# A nanobody against a CinA C-terminal domain-containing protein

The surface this nanobody covers is mostly helical, formed where the N-terminal and C-terminal helices of the target lie together beside a strand. It mixes exposed hydrophobic side chains with several charged ones. The target is a CinA C-terminal domain-containing protein from Pseudomonadota.

Target sequence: MTDVELMQLSTEVGQHLLRLRATVTTVESCTGGWIAKVLTDIPGSSQWFERGFVTYSNEAKEELVGVTAASLDRFGAVSEQVVREMAEGARRLADANFALSISGIAGPDGGTAEKPVGTVWFGFAAVGRPTLTRQQVFSGDRETVRRQATAWALLTLRDHFLEN

Starting nanobody: QVQLQESGGGLVQPGGSLRLSCAASGFTISISNMNWVRQAPGEGREWVSSISWFESRTYYADSVKGRFTIARDNVKNTLYLLMDSLKSDDTAVYYCARSFTDSTRENVEYLSWGQGTQVTVSS

A model of the two together, with the target as the first chain:
């Protein structure tokens, strides 16, 4: 997805959030704040985005958004359980209607046979709904993986929570 | 409001060609997963083709592979299905549909549908 397309997507997401009188927070690992950057590119975005978290270490996931040491030990940072806990923790701490969590292996290193480079887990927490989790394996270099993950997170939020 | 409106169906002889169009409004097709789905008389809906939001990757059911081409015009916000070498088995109502970004071929869920356009291939 190009920068122009990301701007269009962020505009659509912001319009839906404004219509719903709803707020979103983010808790990002491998994307490093890119989702928050895209959300805040839209003038007036403070109406639906107050804060985001960048949890670039396991300790930050624990301290900032309440991920358990047990989940990190058992499943690793790039896992369904950890992104669930990240999203739920961020949503409570930010007092937001929605939260996006992202944890993945952008590369070029860090992959395994079970979790190859490009593996990204996503969490989507929402008031009154079960937390949605999803996994993707993206191809390409580090920048391409992070860009795809940013786009995919916002597209999936739109499709499951904002247009219905 | 999301709307999908198909056109371009009709009566055609076996071996003929048609181009279906689907005008989209209320969302941007270039950043969406778009599909063609058909329903023959008395049968369930059958997935035909998809074009993904990511790099516009195209996918086809085995029954149409090599004969049908999915495409989109992002300026007109319009999806196309180019159908060549039509067979009587291709007779159906053809629907344009948007699917969830996280859908897979094994588990496709649809967000919105058009009203359909009739394609009839008769000898």
């Amino acid at each position: 997805m190009t920068d122009v397309e990301l701007m269009q997507l962020s505009t659509e997401v912001g319009q839906h959030l404004l219509r719903l009188r709803a707020t979103v927070t983010t808790v990002e690992s491998c994307t490093g704040g890119w989702i928050a950057k895209v959300l805040t590119d839209i003038p007036g975005s403070s109406q639906w985005f107050e804060r985001g978290f960048v949890t670039y270490s396991n300790e930050a996931k624990e301290e900032l958004v309440g991920v358990t040491a047990a989940s990190l030990d058992r499943f690793g940072a790039v896992s369904e359980q950890v992104v669930r806990e990240m999203a739920e923790g961020a949503r409570r701490l930010a007092d937001a209607n929605f939260a996006l969590s992202i944890s993945g292996i952008a590369g070029p290193d860090g992959g395994t046979a079970e979790k190859p480079v490009g593996t990204v887990w996503f969490g989507f927490a929402a008031v009154g709904r079960p937390t949605l989790t999803r996994q993707q394996v993206f191809s390409g270099d580090r920048e391409t993986v992070r860009r795809q993950a940013t786009a995919w997170a916002l597209l999936t939020l739109r499709d499951h929570f904002l247009e219905n | 409001q999301v709307q999908l409106q198909e056109s371009g169906g009709g009566l055609v002889q076996p071996g003929g060609s048609l181009r279906l169009s689907c005008a989209a409004s209320g969302f941007t097709i270039s950043i969406s997963n778009m599909n063609w789905v058909r329903q023959a008389p008395g049968e369930g809906r059958e997935w035909v083709s998809s074009i993904s939001w990511f790099e516009s990757r195209t996918y086809y059911a085995d029954s149409v592979k090599g004969r049908f081409t999915i495409a989109r015009d992002n300026v007109k916000n319009t999806l196309y299905l180019l159908m060549d070498s039509l067979k009587s088995d291709d007779t159906a109502v053809y629907y344009c549909a948007r699917s969830f970004t996280d859908s897979t071929r094994e588990n496709v869920e649809y967000l919105s549908w058009g009203q359909g356009t009739q394609v009839t291939v008769s000898s």

None of these binders has been made or assayed; structures and binding effects alike are computed. Numbering is sequential along each chain and follows no antibody scheme.

At the outset, CDR1 lies on the target's N-terminal helix, Trp53 of CDR2 rests against target Met1, Ala151, Trp152 and Leu155, and CDR3 follows the C-terminal helix. Each mutant is built on the incumbent, the best design so far. Mutated residues always belong to the binder.

## 1. Ile31→Glu, Phe100→Lys, Leu111→Tyr

Ile31 sits against target Met1, Glu5 and Leu9, its backbone hydrogen-bonded to Arg158. Phe100 covers target Asp159 and His160, and Leu111 also touches Asp159. This variant probably binds far less strongly. No reliable pose emerges, so I can only suspect that charges are poor substitutes for the hydrophobic packing.

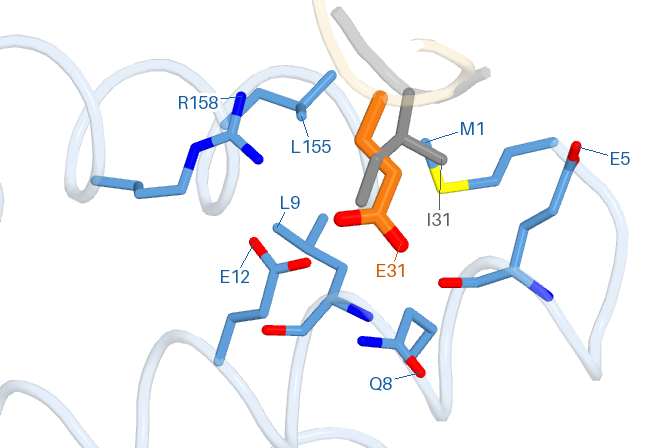
Ile31→Glu overlaid on the earlier pose, with the old side chain gray, the new one orange and target residues, including Met1, Glu5 and Leu9, blue. Each close-up shows one of several predicted models, with close polar atoms joined by dashes; the text goes by what most predictions agree on, which may be fewer bonds.

## 2. Ser30→Phe, Leu111→Val

Ser30 grazes target Glu5, while Leu111 leans on target Asp159. My guess is that the pair greatly weakens predicted binding. The nanobody cannot be placed with confidence, leaving no contacts to explain the loss.

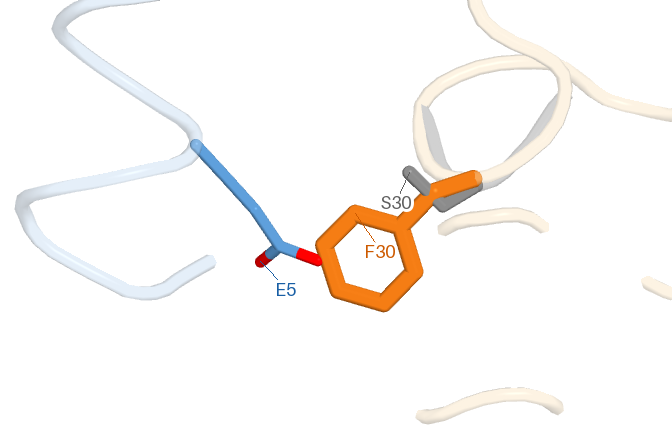
Ser30→Phe overlaid on the earlier pose, beside target Glu5.

## 3. Ile31→Arg, Thr101→His

Ile31 lies on the target's N-terminal helix; Thr101 touches target Trp152 and Leu155 and hydrogen-bonds to Asp159 through side chain and backbone. Predicted affinity is sharply diminished versus the incumbent. Again the pose is uncertain. Both replacements are larger and may crowd the interface.

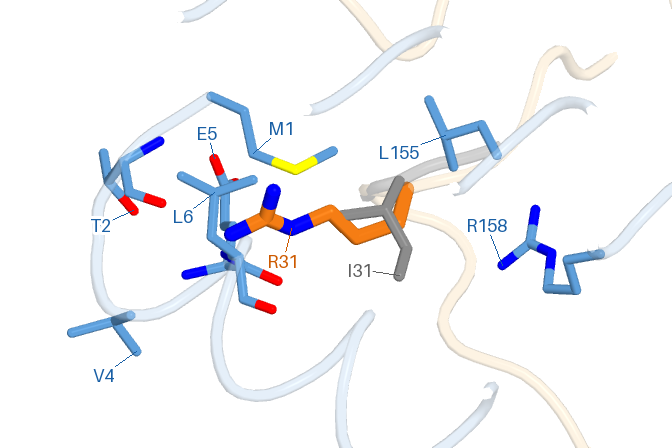
Ile31→Arg overlaid on the earlier pose, near target Met1, Glu5, Leu155 and Arg158.

## 4. Val108→Ile, Leu111→Lys

Val108 has no lasting contact with the target, and Leu111 rests on target Asp159. With these mutations in place, the target is predicted to be engaged better, and the mutant becomes the incumbent.

Lys111 keeps the packing, hydrogen-bonds to the Asp159 backbone and forms a salt bridge with target Glu163. Binder Arg98 gains a salt bridge to Asp159. An amine plausibly suits this acidic patch, though Ile108, still off the interface, could help indirectly.

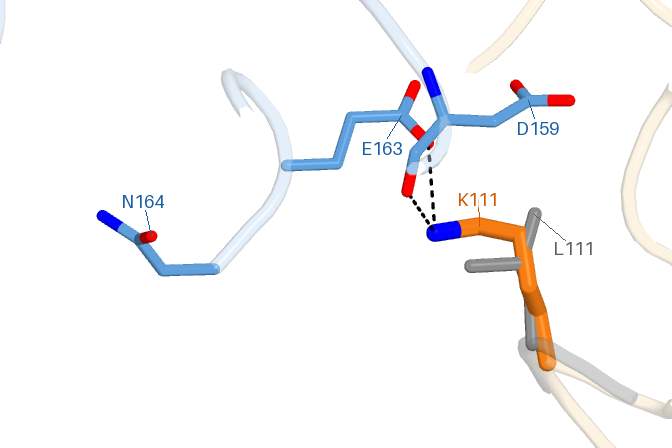
Leu111→Lys with target Asp159, Glu163 and Asn164.

## 5. Arg57→Ile, Lys111→Leu

Arg57 makes no persistent contact, whereas Lys111 holds target Asp159 and Glu163. The variant probably binds about as strongly, so the incumbent stays.

Leu111 retains only the packing on Asp159, and the binder's Arg98 bridge to Asp159 and Ile31 bond to target Arg158 disappear. Either the lysine matters less than its contacts suggest, or Ile57 compensates from outside the interface.

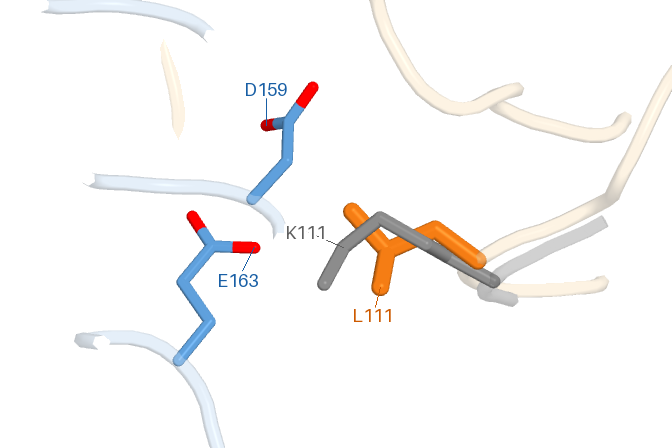
Lys111→Leu with target Asp159 and Glu163.

## 6. Ile31→Tyr, Lys111→Asn

Ile31 now nestles among target Met1, Glu5, Gln8 and Leu9, and Lys111 pairs with target Glu163. I expect these mutations to weaken binding.

Tyr31 reaches target Leu155 and hydrogen-bonds to Glu12, while binder Thr28 loses its own bonds to Glu12. Asn111 scarcely reaches target Asp159, and binder Arg98 loses its bridge there. The tyrosine may displace a useful neighbour, but the losses around 111 could also contribute.

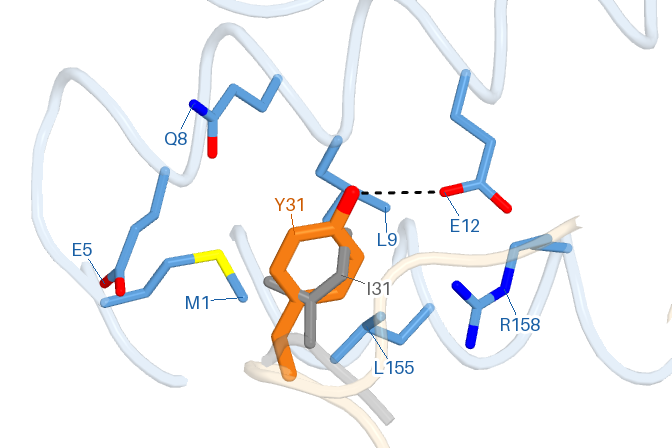
Ile31→Tyr among target Met1, Leu9, Glu12 and Leu155.

## 7. Asp102→Glu, Glu109→Arg

Asp102 forms a salt bridge with target Arg134, touches Trp152 and hydrogen-bonds to His160; Glu109 has no regular partner on the target. Computed affinity is diminished versus the incumbent.

Glu102 preserves those contacts, but Arg109 brings a positive charge near Arg134. Repulsion is a reasonable explanation, although the longer acid at 102 might also be strained.

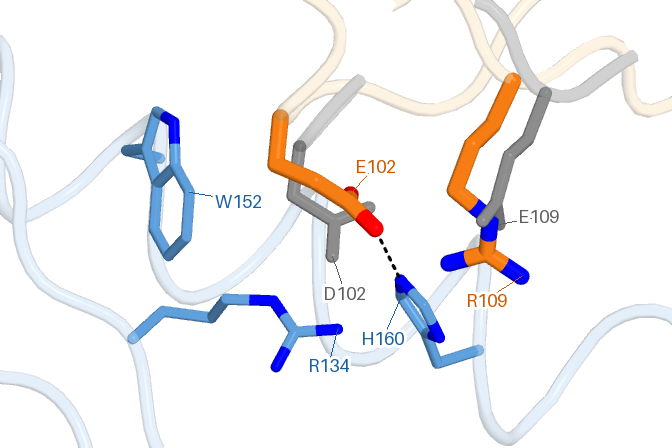
Asp102→Glu and Glu109→Arg with target Arg134, Trp152 and His160.

## 8. Ser52→Ile, Phe54→Asp, Thr101→Val

Ser52 lacks a stable contact, Phe54 lies against target Gln148, and Thr101 touches target Trp152 and Leu155 while offering its hydroxyl to Asp159. With all three mutations in place, the modelled target is engaged better, giving a new incumbent.

Asp54 hydrogen-bonds to Gln148, and Ile52 stays off the target. Val101 keeps the backbone bond to Asp159 and fits against target Leu155, Thr156 and Asp159. A nonpolar group of threonine's size may suit this helix face, but the credit cannot be divided.

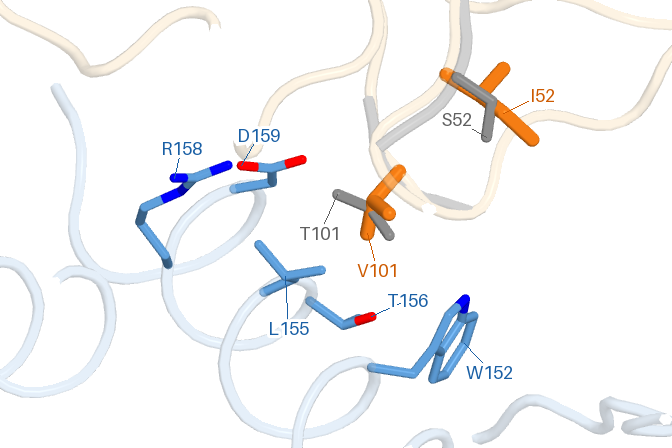
Thr101→Val and Ser52→Ile, with target Trp152, Leu155, Thr156 and Asp159.

## 9. Ile31→Leu, Ser99→Ala

Ile31 contacts target Met1, Glu5 and Leu9, and Ser99 just brushes target Asp159. This variant probably binds about as strongly and is not carried forward.

Leu31 trades Glu5 for Gln8, and Ala99 remains marginal. Binder Asp102 picks up target Thr156, while binder Thr28 loses its backbone bond to Glu12. Position 31 seems to tolerate an aliphatic residue of similar size.

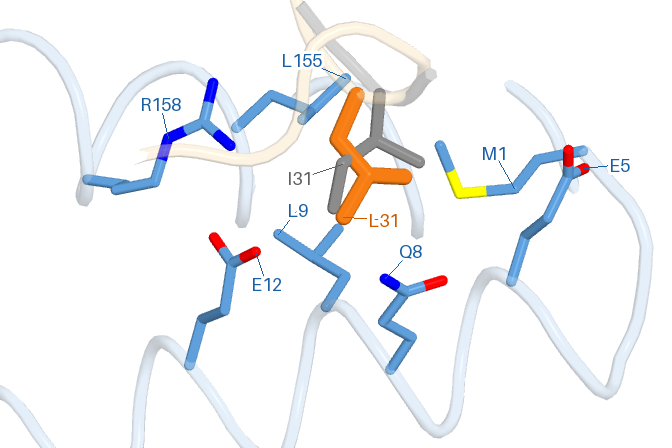
Ile31→Leu among target Met1, Glu5, Gln8 and Leu9.

## 10. Val101→Thr, Asp102→Gly, Ile108→Val

Val101 sits on the target's C-terminal helix, Asp102 engages target Arg134, Trp152 and His160, and Ile108 lies off the interface. My guess is that this combination weakens predicted binding severely.

Thr101 restores the hydroxyl bond to target Asp159, but Gly102 only skims Trp152, without the aspartate's salt bridge or hydrogen bond. Since the other mutations restore starting residues, I mainly suspect the glycine, though the reversions may cost something too.

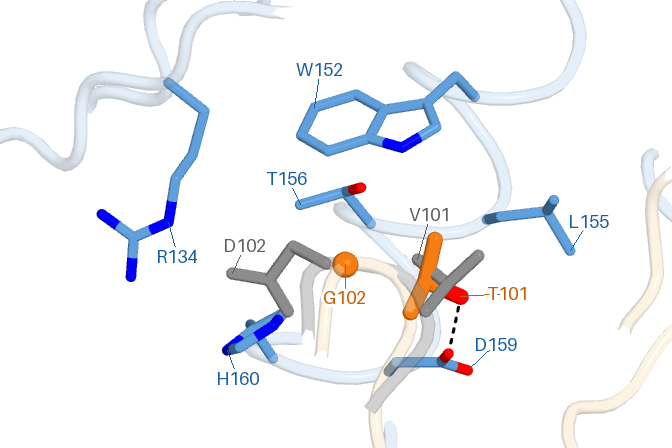
Val101→Thr and Asp102→Gly with target Arg134, Trp152, Asp159 and His160.

## 11. Ile29→Phe, Ser56→Gly

Neither Ile29 in CDR1 nor Ser56 in CDR2 touches the target consistently. Predicted affinity is improved over the incumbent, and both mutations are kept.

The new residues make no lasting contact either. Elsewhere, binder Ser30 gains a hydrogen bond to target Glu5, Trp53 reaches target Phe138, and Val101 meets target Trp152. The Ile31 bond to target Arg158 and the Arg98 bridge to target Asp159 go. I infer that the loops settle differently.

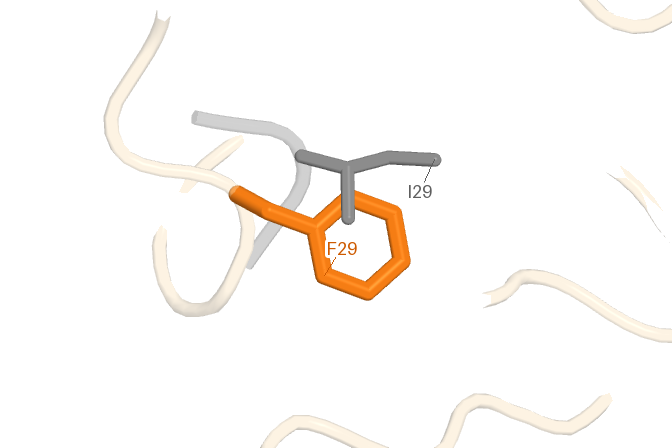
Ile29→Phe, with no target residue near enough to draw.

## 12. Val101→Gly, Lys111→Leu

Val101 packs against target Trp152, Leu155 and Thr156, and Lys111 engages target Asp159 and Glu163. With these mutations in place, the target is predicted to be engaged far worse.

Gly101 offers only backbone hydrogen bonds, Leu111 merely touches Asp159, and CDR1 contacts shift. Because Lys111→Leu is tolerated in mutant 5, the missing valine side chain is the likelier cause.

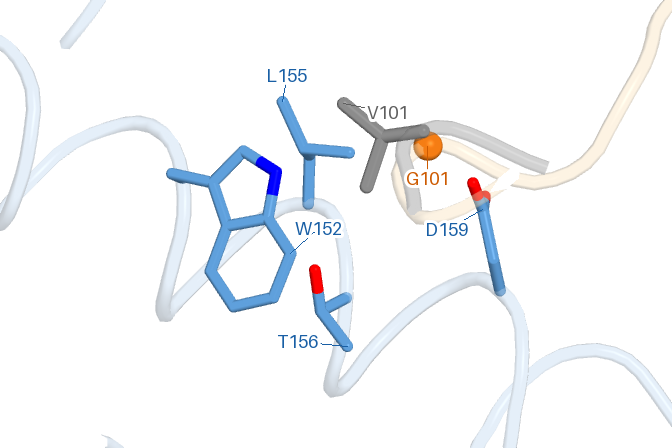
Val101→Gly with target Trp152, Leu155, Thr156 and Asp159.

## 13. Val101→Gly, Ile108→Val

Val101 covers that same patch around target Trp152, while Ile108 has no steady partner. The variant probably binds far less strongly. No dependable pose results, but a second large drop with Gly101, here with Lys111 intact, points to lost packing or a slacker loop.

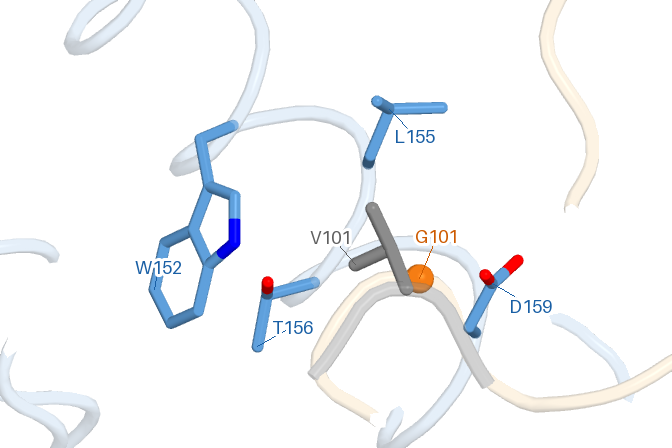
Val101→Gly beside target Trp152, Leu155, Thr156 and Asp159.

## 14. Arg98→Tyr, Val101→Tyr

Arg98 bridges to target Glu163 while lying near the like-charged Arg158, and Val101 presses on the target's C-terminal helix. I expect the two tyrosines to weaken binding greatly. The complex is too uncertain to interpret; crowding at 101 and loss of the salt bridge are both plausible.

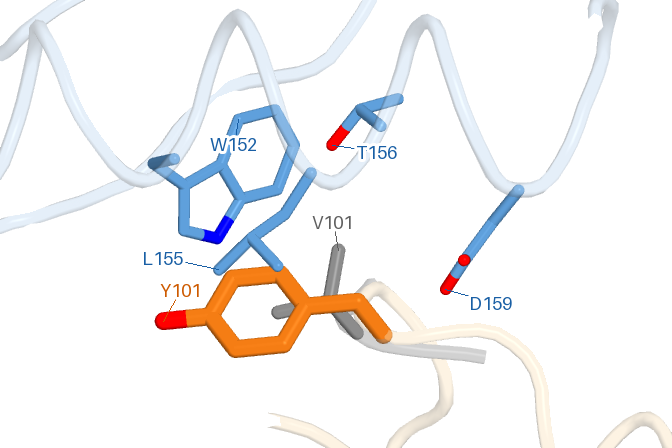
Val101→Tyr with target Trp152, Leu155, Thr156 and Asp159.

## 15. Ser30→Gln, Phe100→Tyr

Ser30 hydrogen-bonds to target Glu5, and Phe100 lies over target Asp159 and His160. Computed affinity is roughly retained, and the incumbent stands.

Gln30 still touches Glu5 but bonds to target Gln8, and Tyr100 packs as phenylalanine does. These look like even exchanges.

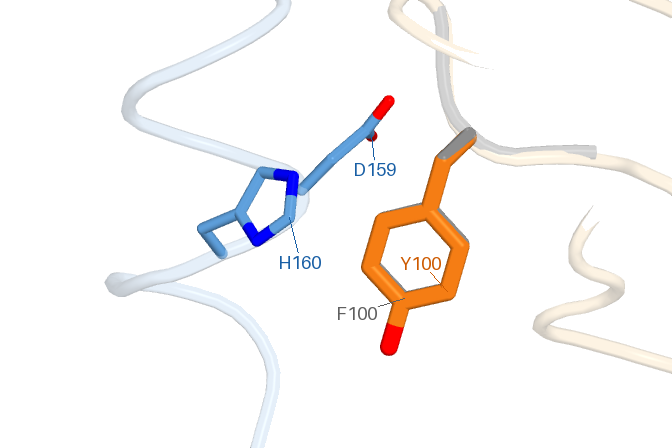
Phe100→Tyr with target Asp159 and His160.

## 16. Thr28→Tyr, Ile31→Met, Val101→His

Thr28 touches target Leu9 and hydrogen-bonds to Glu12. Ile31 contacts target Glu5, Leu9 and Leu155, and Val101 covers target Trp152, Leu155 and Thr156. With these mutations in place, modelled engagement is far worse than the incumbent's.

Tyr28 exchanges the Glu12 bonds for a bond to target Gln15, Met31 lies on target Gln8 and Leu9, and His101 adds hydrogen bonds to Thr156. However, binder Trp53 loses target Phe138 and Gln148, and Ser30 loses its bond to target Glu5. The bulkier residues may prop neighbouring contacts apart.

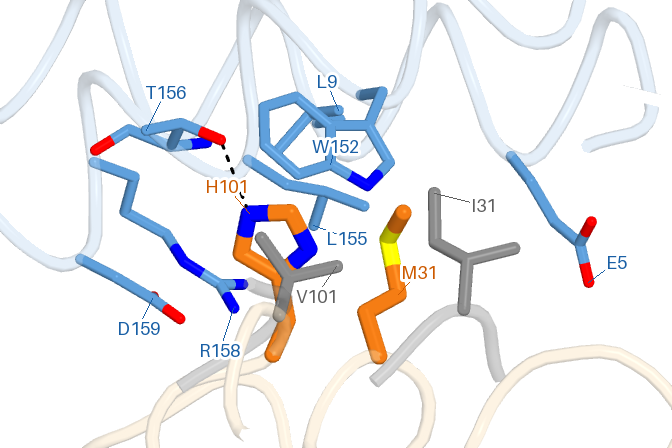
Val101→His and Ile31→Met with target Leu9, Trp152, Thr156 and Arg158.

## What this target wants

The best design is mutant 11, predicted to bind far better than the start. It carries Ile29→Phe, Ser52→Ile, Phe54→Asp, Ser56→Gly, Thr101→Val, Val108→Ile and Leu111→Lys.

Final nanobody: QVQLQESGGGLVQPGGSLRLSCAASGFTFSISNMNWVRQAPGEGREWVSSIIWDEGRTYYADSVKGRFTIARDNVKNTLYLLMDSLKSDDTAVYYCARSFVDSTRENIEYKSWGQGTQVTVSS

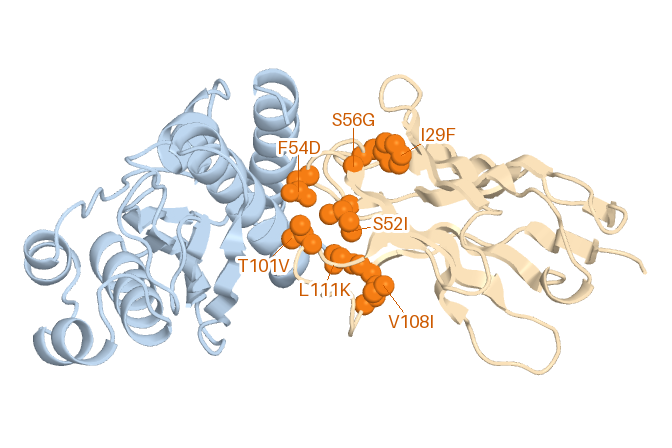
The final complex, with the target pale blue, the binder pale orange and side chains that differ from the start as orange spheres.

The predictions favor compact hydrophobic packing around target Leu9, Trp152 and Leu155, supplied by valine at binder position 101, isoleucine or leucine at 31, and Trp53, which is never varied. Either phenylalanine or tyrosine serves at 100.

Around that core, they favor matched polar partners: Asp102 for target Arg134 and His160, Thr28 for target Glu12, Asp54 for target Gln148, and Arg98 and Lys111 for target Glu163, although the lysine appears replaceable. Phe29 and Gly56 seem to help as a pair without direct contact.

They disfavor designs with glycine or a ring at 101, charge or an aromatic at 31, glycine at 102, or a positive charge near target Arg134. Every mutant combines mutations, so these preferences remain inferences, best supported at position 101.